# Tuning a minibinder against an IS200/IS605 family transposase

The target is a bacterial IS200/IS605 family transposase.

Target sequence: MANTYTQLYIHIVFAVKYRASLIDDSWAERLRKYIIAIVQNNGHKVIAINNMPDHMHMFVGMNPSQSISDLVRLVKGDSSEWINKERLIGSRFQWQEGYGAFSYGKSQVDDVVKYIANQQEHHKKFSFMNEYRMLLEKFEIEFDERFLFKLPE

Starting binder sequence: SINDRMEAILDDMFNLAMQIVHQRRKEKIPEFYRLYKEFKRLYKKADKNDPDVKEMKSLLDFAYKAVYAAR

A model of the two together, with the target as the first chain:
């Protein structure tokens, strides 16, 4: 394979189905290690990973040969299968459809790593929705201008 | 409860919004708007002074903005 030089830094977030708080501290590290292995075996670099009981954060140096959607689908499929085969919870574990993805420049990498590491103080209720809003607002500036005069009644 | 129903609808709306925004699943927009209308019907009956209702309304408005911008 020819040398590929890319600086594709993608912060990916996704949630447990129904935002159930099913990821218990007793096995969260095993889950993070399992996901790291999936991601890195697909030719990407995990820069940071963390979780809350109801959602995951992963910050990835992406290899452009695989789409974000394909990577997320693979991570969700393989990790949910593993969780269920290991019987880590008393019911069937499922990830929710959908994900958030946010791109960053090299100069932002350390700040994103710090953000992901400090997942301790989020809104207990609606935590994933609030976090997704904050991420999108911080990094998705343009929609405010187009929304200005179209707010529904 | 009415709040529980509103929260479930909002959760579905956020999942749809993420698919629309990040996966360009524009065919999901009609379902998103249907849920938006259902939330609004429940909201008319909700306790507007309840902090959870206020927060859900703020999140609803955000989700609508995100989908509108991505349509």

Every structure and binding outcome here comes from a computer prediction, not a measurement.

## Helix 1 and the target's hydrophobic surface

We begin with V21A, in the binder's first helix. The predicted verdict: a large loss. Val21 only grazes the target's Tyr132, yet with alanine there is no reliable model of the complex. So light a contact hardly explains this, and perhaps the valine also supports the binder's own fold.

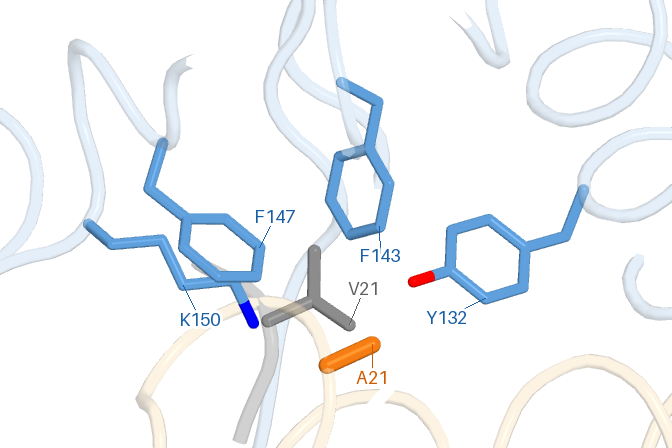
V21A near the target's Tyr132, Phe143 and Phe147, with the old side chain gray, the new one orange and target residues blue. The close-ups each come from a single predicted structure, whose polar contacts are dashed; the text goes by what most predictions agree on, which may be fewer bonds.

With F14R, predicted engagement of the target wanes sharply. The binder's Phe14 rests against the target's Met129 and Tyr132, while the arginine variant finds no dependable placement. A charged, flexible side chain is presumably a poor substitute for a flat ring on this greasy surface.

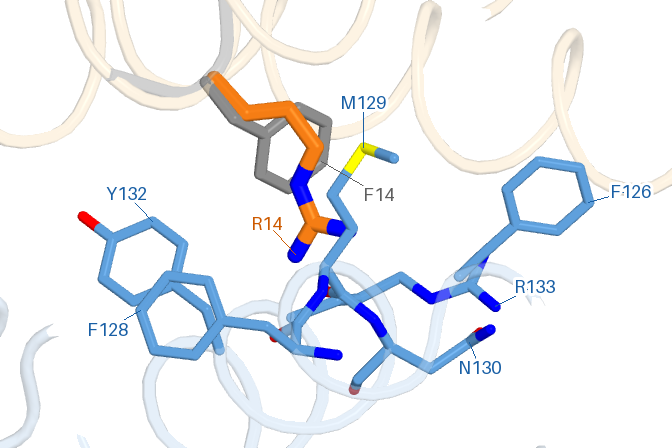
F14R laid onto the earlier design's pose, near the target's Met129, Tyr132 and Arg133.

Honestly, the L10Y variant looks like a big step backward in the prediction. Leu10, one turn earlier on the binder's helix, also leans on the target's Met129. With tyrosine the fit becomes uncertain, possibly because a rigid ring needs more room than leucine does.

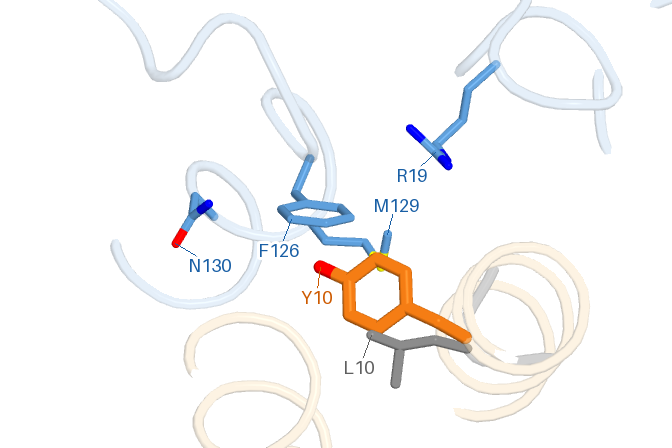
L10Y laid onto the earlier design's pose, near the target's Arg19, Phe126 and Met129.

The M18I variant's engagement is expected to fade badly. The binder's Met18 reaches the target's Gly98, Tyr99, Phe128 and Tyr132, and isoleucine yields no convincing complex. Both are hydrophobic, so shape is the likely issue: methionine is long and pliable, whereas isoleucine branches right beside the backbone.

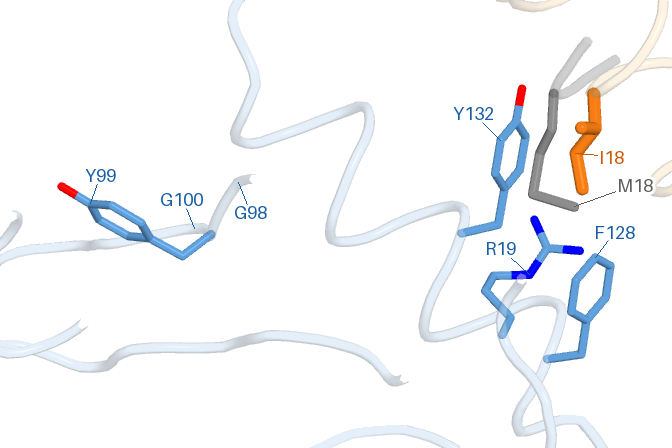
M18I among the target's Gly98, Tyr99, Phe128 and Tyr132.

## The Tyr132 patch and the binder's outer surface

Next come F62M and Y64E together, in helix 3, and the variant is predicted to fall far short of the best design so far, still our starting sequence. The binder's Phe62 lies across the target's Tyr132, Arg133, Leu136 and Glu137, while Tyr64 has no lasting contact. The variant cannot be placed reliably. Losing the broad Phe62 ring is a plausible cause, but we cannot separate the two substitutions.

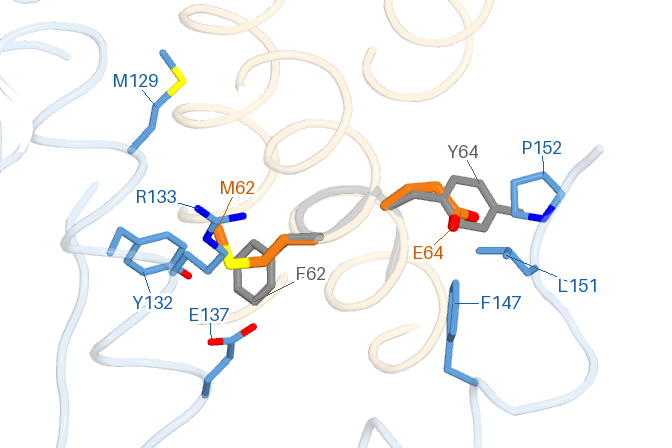
F62M and Y64E laid onto the earlier design's pose, near the target's Tyr132, Arg133 and Glu137.

Now we pair R5E with D11M, both in helix 1. The predicted verdict: a gain. The binder's position 5 stays clear of the target with either side chain. At position 11, aspartate forms a salt bridge with the target's Arg19, and methionine gives that up to nestle against Phe128 and Met129. Extending the hydrophobic contact could be worth more than the ion pair, though the charge reversal may contribute too. We carry both forward.

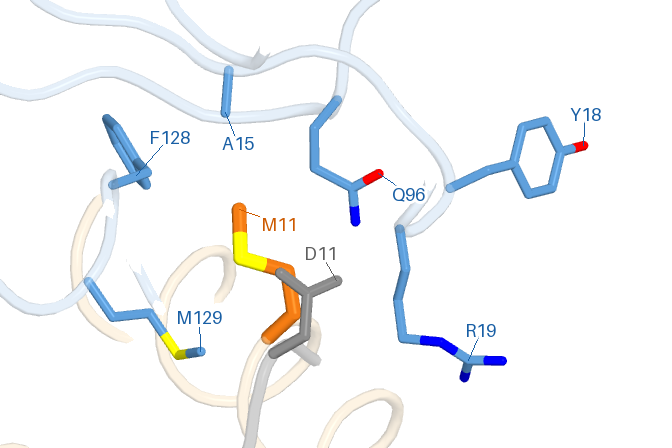
D11M beside the target's Arg19, Phe128 and Met129.

With F14M, modelled engagement drops steeply against this updated design. Methionine keeps the binder's position 14 hydrophobic, yet no trustworthy complex emerges. Taken with the arginine result, this suggests that the target's Met129 and Tyr132 favor the flat aromatic shape of phenylalanine.

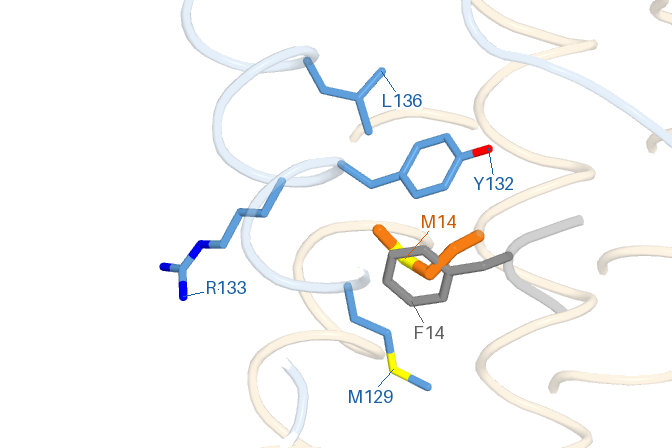
F14M beside the target's Met129, Tyr132 and Leu136.

Honestly, the K45E variant looks like an improvement in the prediction. This position is in the binder's helix 2, and neither lysine nor glutamate makes steady contact with the target, so contacts offer no explanation. A shift in overall charge or helix stability is only a guess. Glu45 joins the best design so far.

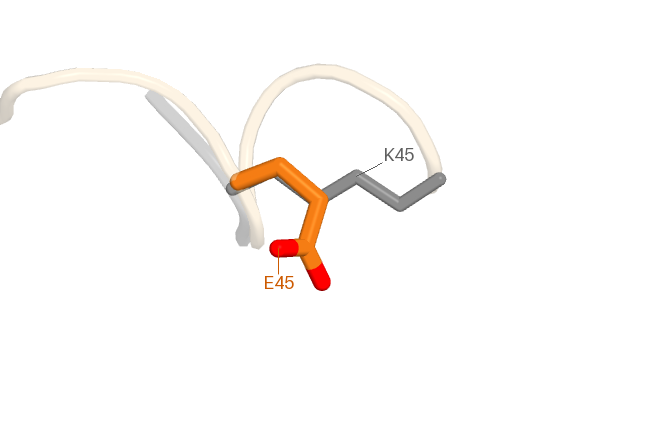
K45E, with no target residue close enough to be drawn.

## Around the target's Phe126

The M56W variant's predicted engagement fades dramatically. Met56, in the binder's helix 3, sits against the target's Phe126, and with tryptophan the binding arrangement becomes unclear. You might hope for aromatic stacking here, but the bulky double ring probably cannot fit where a slender methionine does.

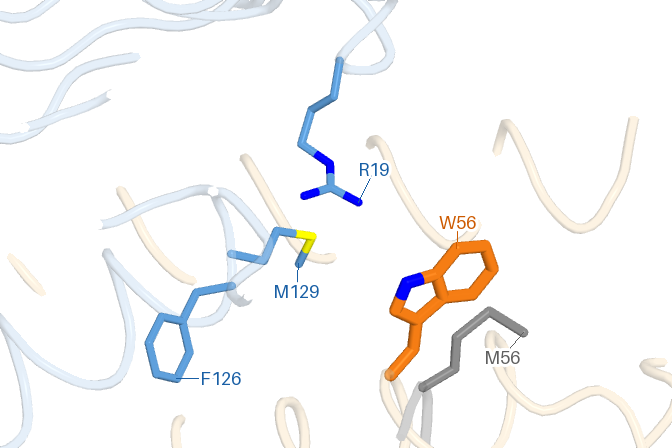
M56W near the target's Arg19, Phe126 and Met129.

We assess D52P, and the computed result is far below the best design so far. The binder's Asp52, early in helix 3, touches the target's Lys125 and Phe126 and forms a salt bridge with the lysine. The proline variant has no dependable placement. Proline removes the charge and constrains the backbone, and either could matter.

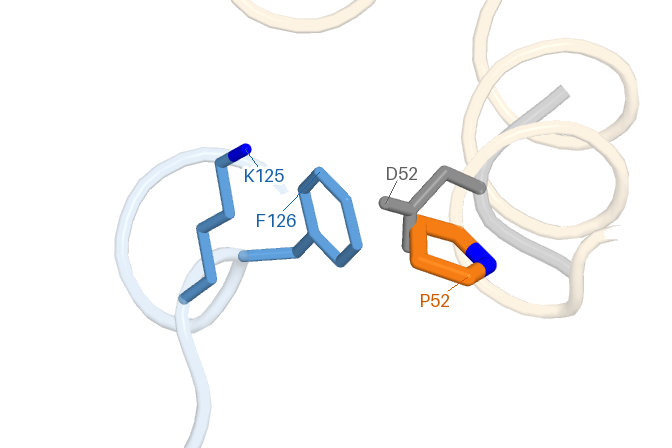
D52P beside the target's Lys125 and Phe126.

Back in helix 1, we combine E7D and L10F. The predicted verdict: a heavy loss. The binder's Glu7 by now pairs with the target's Arg19 while touching Phe126, and Leu10 meets Met129. The variant gives no credible complex. Aspartate may be too short, or phenylalanine too bulky. The latter would echo L10Y, but this pair cannot settle it.

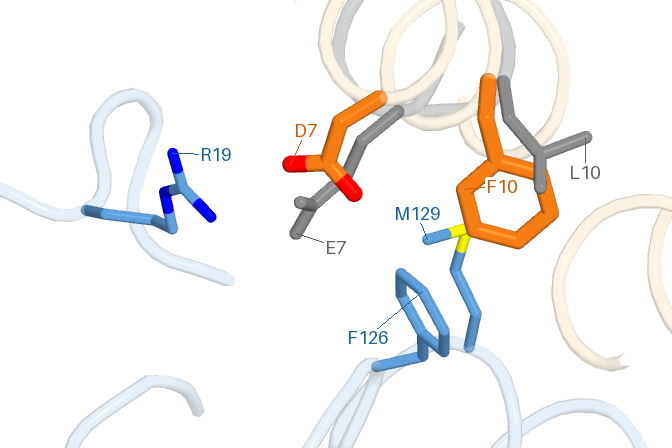
E7D and L10F laid onto the earlier design's pose, near the target's Arg19, Phe126 and Met129.

## The target's Gln96 loop and the binder's helix 3

With N15D, predicted engagement intensifies. Asn15, in the binder's helix 1, lies against the target's Gln96 and Glu97. Aspartate keeps the Gln96 contact and adds a salt bridge to Lys17, plus hydrogen bonds to the backbone of Glu97 and Gly98. Nearby, the binder's Met11 gains a backbone hydrogen bond to Gln96 and loses touch with Phe128.

The side chain barely changes size, so the benefit probably comes from its carboxylate, which can pair with lysine and accept bonds from backbone NH groups. We keep Asp15.

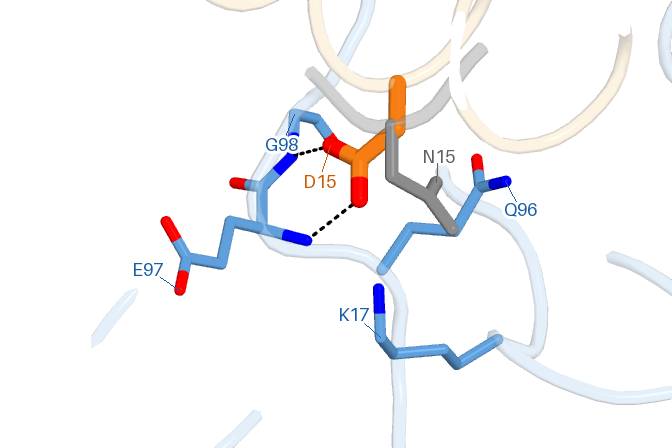
N15D with the target's Lys17, Gln96, Glu97 and Gly98.

Honestly, the Y68F variant looks like a wash in the prediction. Tyr68, late in the binder's helix 3, just brushes the target's Phe147, and phenylalanine has no persistent contact. The hydroxyl seems to matter little here, and we stay with tyrosine.

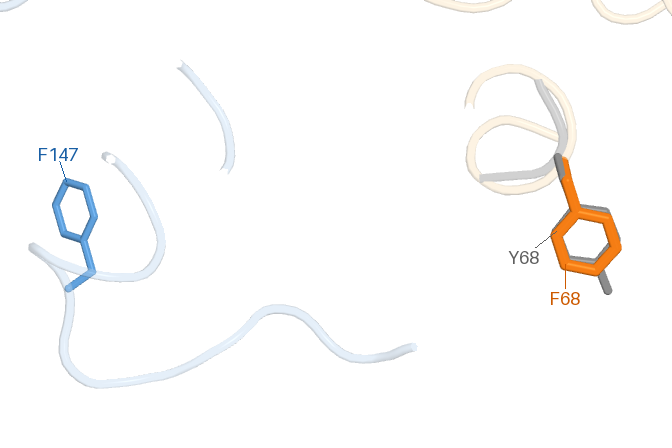
Y68F near the target's Phe147.

The E55G variant's engagement is expected to fall away sharply. The binder's Glu55 rests on the target's Phe126 and hydrogen-bonds to Asn130, while the glycine variant cannot be positioned with confidence. Glycine has no side chain for either job, and it may also loosen helix 3.

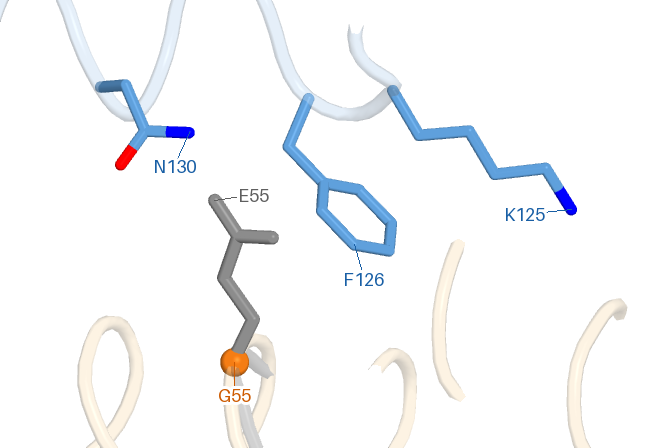
E55G laid onto the earlier design's pose, near the target's Lys125, Phe126 and Asn130.

We assess D52E together with Y68F, and the variant is predicted to trail the best design so far by a wide margin. Like aspartate, the binder's Glu52 pairs with the target's Lys125 and touches Phe126, and Phe68 again makes no steady contact. But the binder shifts, and its Glu7 also picks up a salt bridge to Lys125.

Since Y68F alone is about neutral, D52E is the likelier cause. Together with D52P, it suggests that this site needs both the charge and the short reach of aspartate.

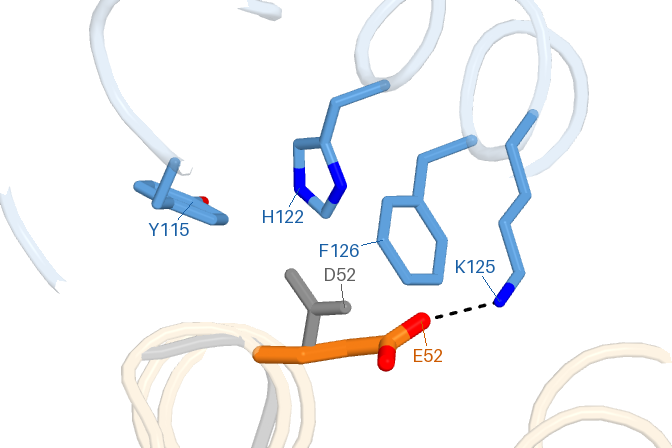
D52E with the old binder laid onto the new pose, near the target's His122, Lys125 and Phe126.

Then we take L59V with F62Y. The predicted verdict: a large loss. The binder's Leu59 contacts the target's Phe126, Met129, Asn130 and Arg133, and Phe62 covers the adjoining patch around Leu136. No reliable complex forms in the model. Valine could leave a gap, or tyrosine's hydroxyl could sit awkwardly, and we cannot tell which matters more.

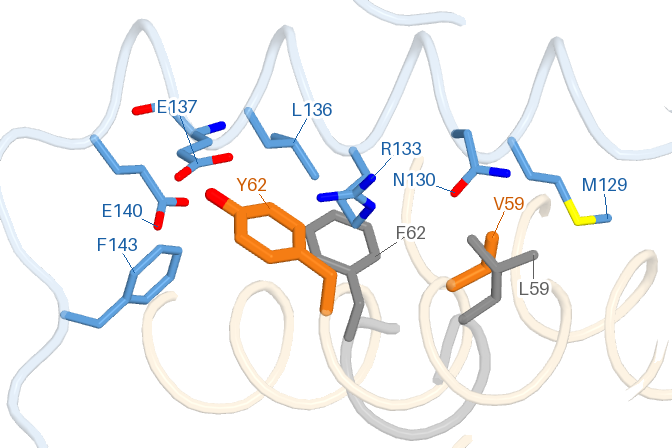
L59V and F62Y near the target's Met129, Arg133, Leu136 and Glu137.

With Q23I and F62M, computed engagement weakens greatly. Gln23, in the binder's helix 1, lies against the target's Tyr99, and Phe62 again gives up its ring beside Tyr132 and Leu136. The variant's placement is unresolved. Every variant lacking Phe62 fares poorly, which hints that it matters, but each carries a second substitution.

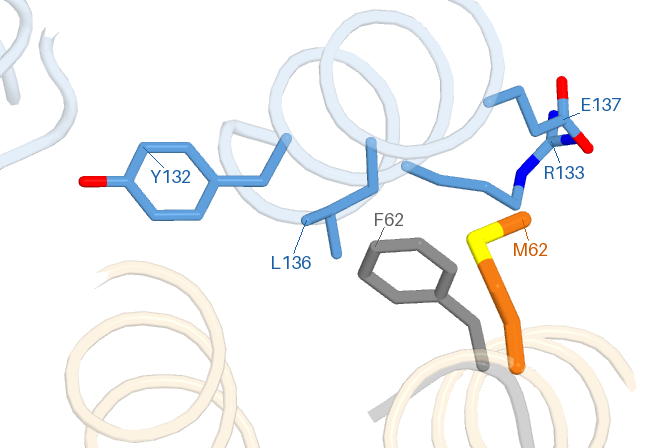
F62M beside the target's Tyr132, Arg133, Leu136 and Glu137.

Honestly, the variant with M11D and D15N looks like a major step backward in the prediction. Both binder positions return to their starting residues. Asp11 recovers its salt bridge to the target's Arg19 but lacks methionine's contact with Met129. Asn15 hydrogen-bonds to Gln96, but the links to Lys17 and the Glu97 and Gly98 backbone are gone.

Elsewhere, the binder's Gln19 leaves the target's Glu97, and its Glu7 gains a salt bridge to Lys125. The recovered and added salt bridges apparently do not make up for what Met11 and Asp15 supply together.

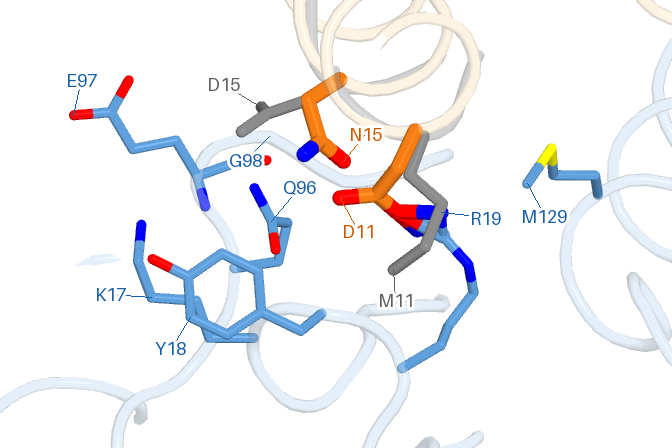
M11D and D15N near the target's Lys17, Arg19, Gln96 and Met129.

The E55D variant's engagement is predicted to fade, though less severely than with glycine. The binder's Asp55 still touches the target's Phe126, but glutamate's hydrogen bond to Asn130 is lost. The charge is unchanged, so reach is the likely explanation, perhaps along with aspartate's weaker preference for helices.

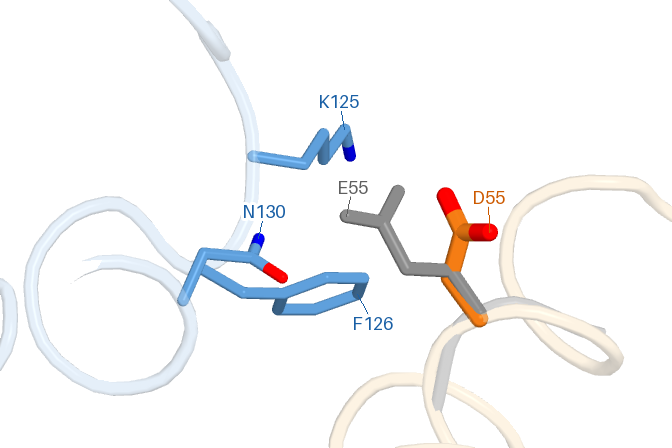
E55D near the target's Lys125, Phe126 and Asn130.

## The whole interface

The best design overall carries R5E, D11M, N15D and K45E. It is predicted to bind far better than the starting design, with a confidently modelled interface.

Final binder sequence: SINDEMEAILMDMFDLAMQIVHQRRKEKIPEFYRLYKEFKRLYKEADKNDPDVKEMKSLLDFAYKAVYAAR

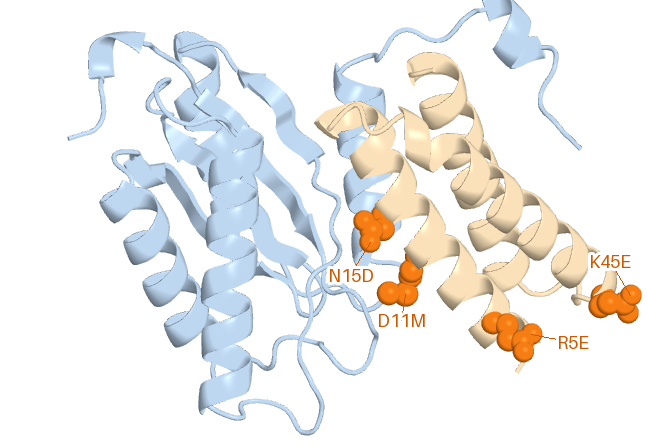
The final complex, with the target pale blue, the binder pale orange and side chains that differ from the start as orange spheres.

So what does this target want? The predictions favor closely fitted hydrophobic side chains on helices 1 and 3. In helix 1, the binder's Leu10, Met11 and Phe14 gather around the target's Met129, flexible Met18 reaches Phe128 and Tyr132, and Val21 is worth keeping. In helix 3, Met56 and Leu59 meet the target's Phe126, and Phe62 covers the Leu136 patch, although the evidence for positions 59 and 62 comes only from paired substitutions.

Around that core, the predictions favor acidic residues of particular lengths: short aspartates at binder positions 15 and 52 for the target's Lys17 and Lys125, and a longer glutamate at 55 for Asn130. The binder's Glu7 pairs with the target's Arg19. Its His22, never varied here, hydrogen-bonds to Tyr132 and the Ala101 backbone. Away from the interface, glutamate is favored at 45 and, less certainly, at 5.

The predictions argue against large rings at binder positions 10 and 56, losing the ring at 14, isoleucine at 18, proline at 52 and glycine at 55. They also caution against assuming that a conservative swap is safe, since one carbon more at 52, or one fewer at 55, appears enough to weaken predicted binding.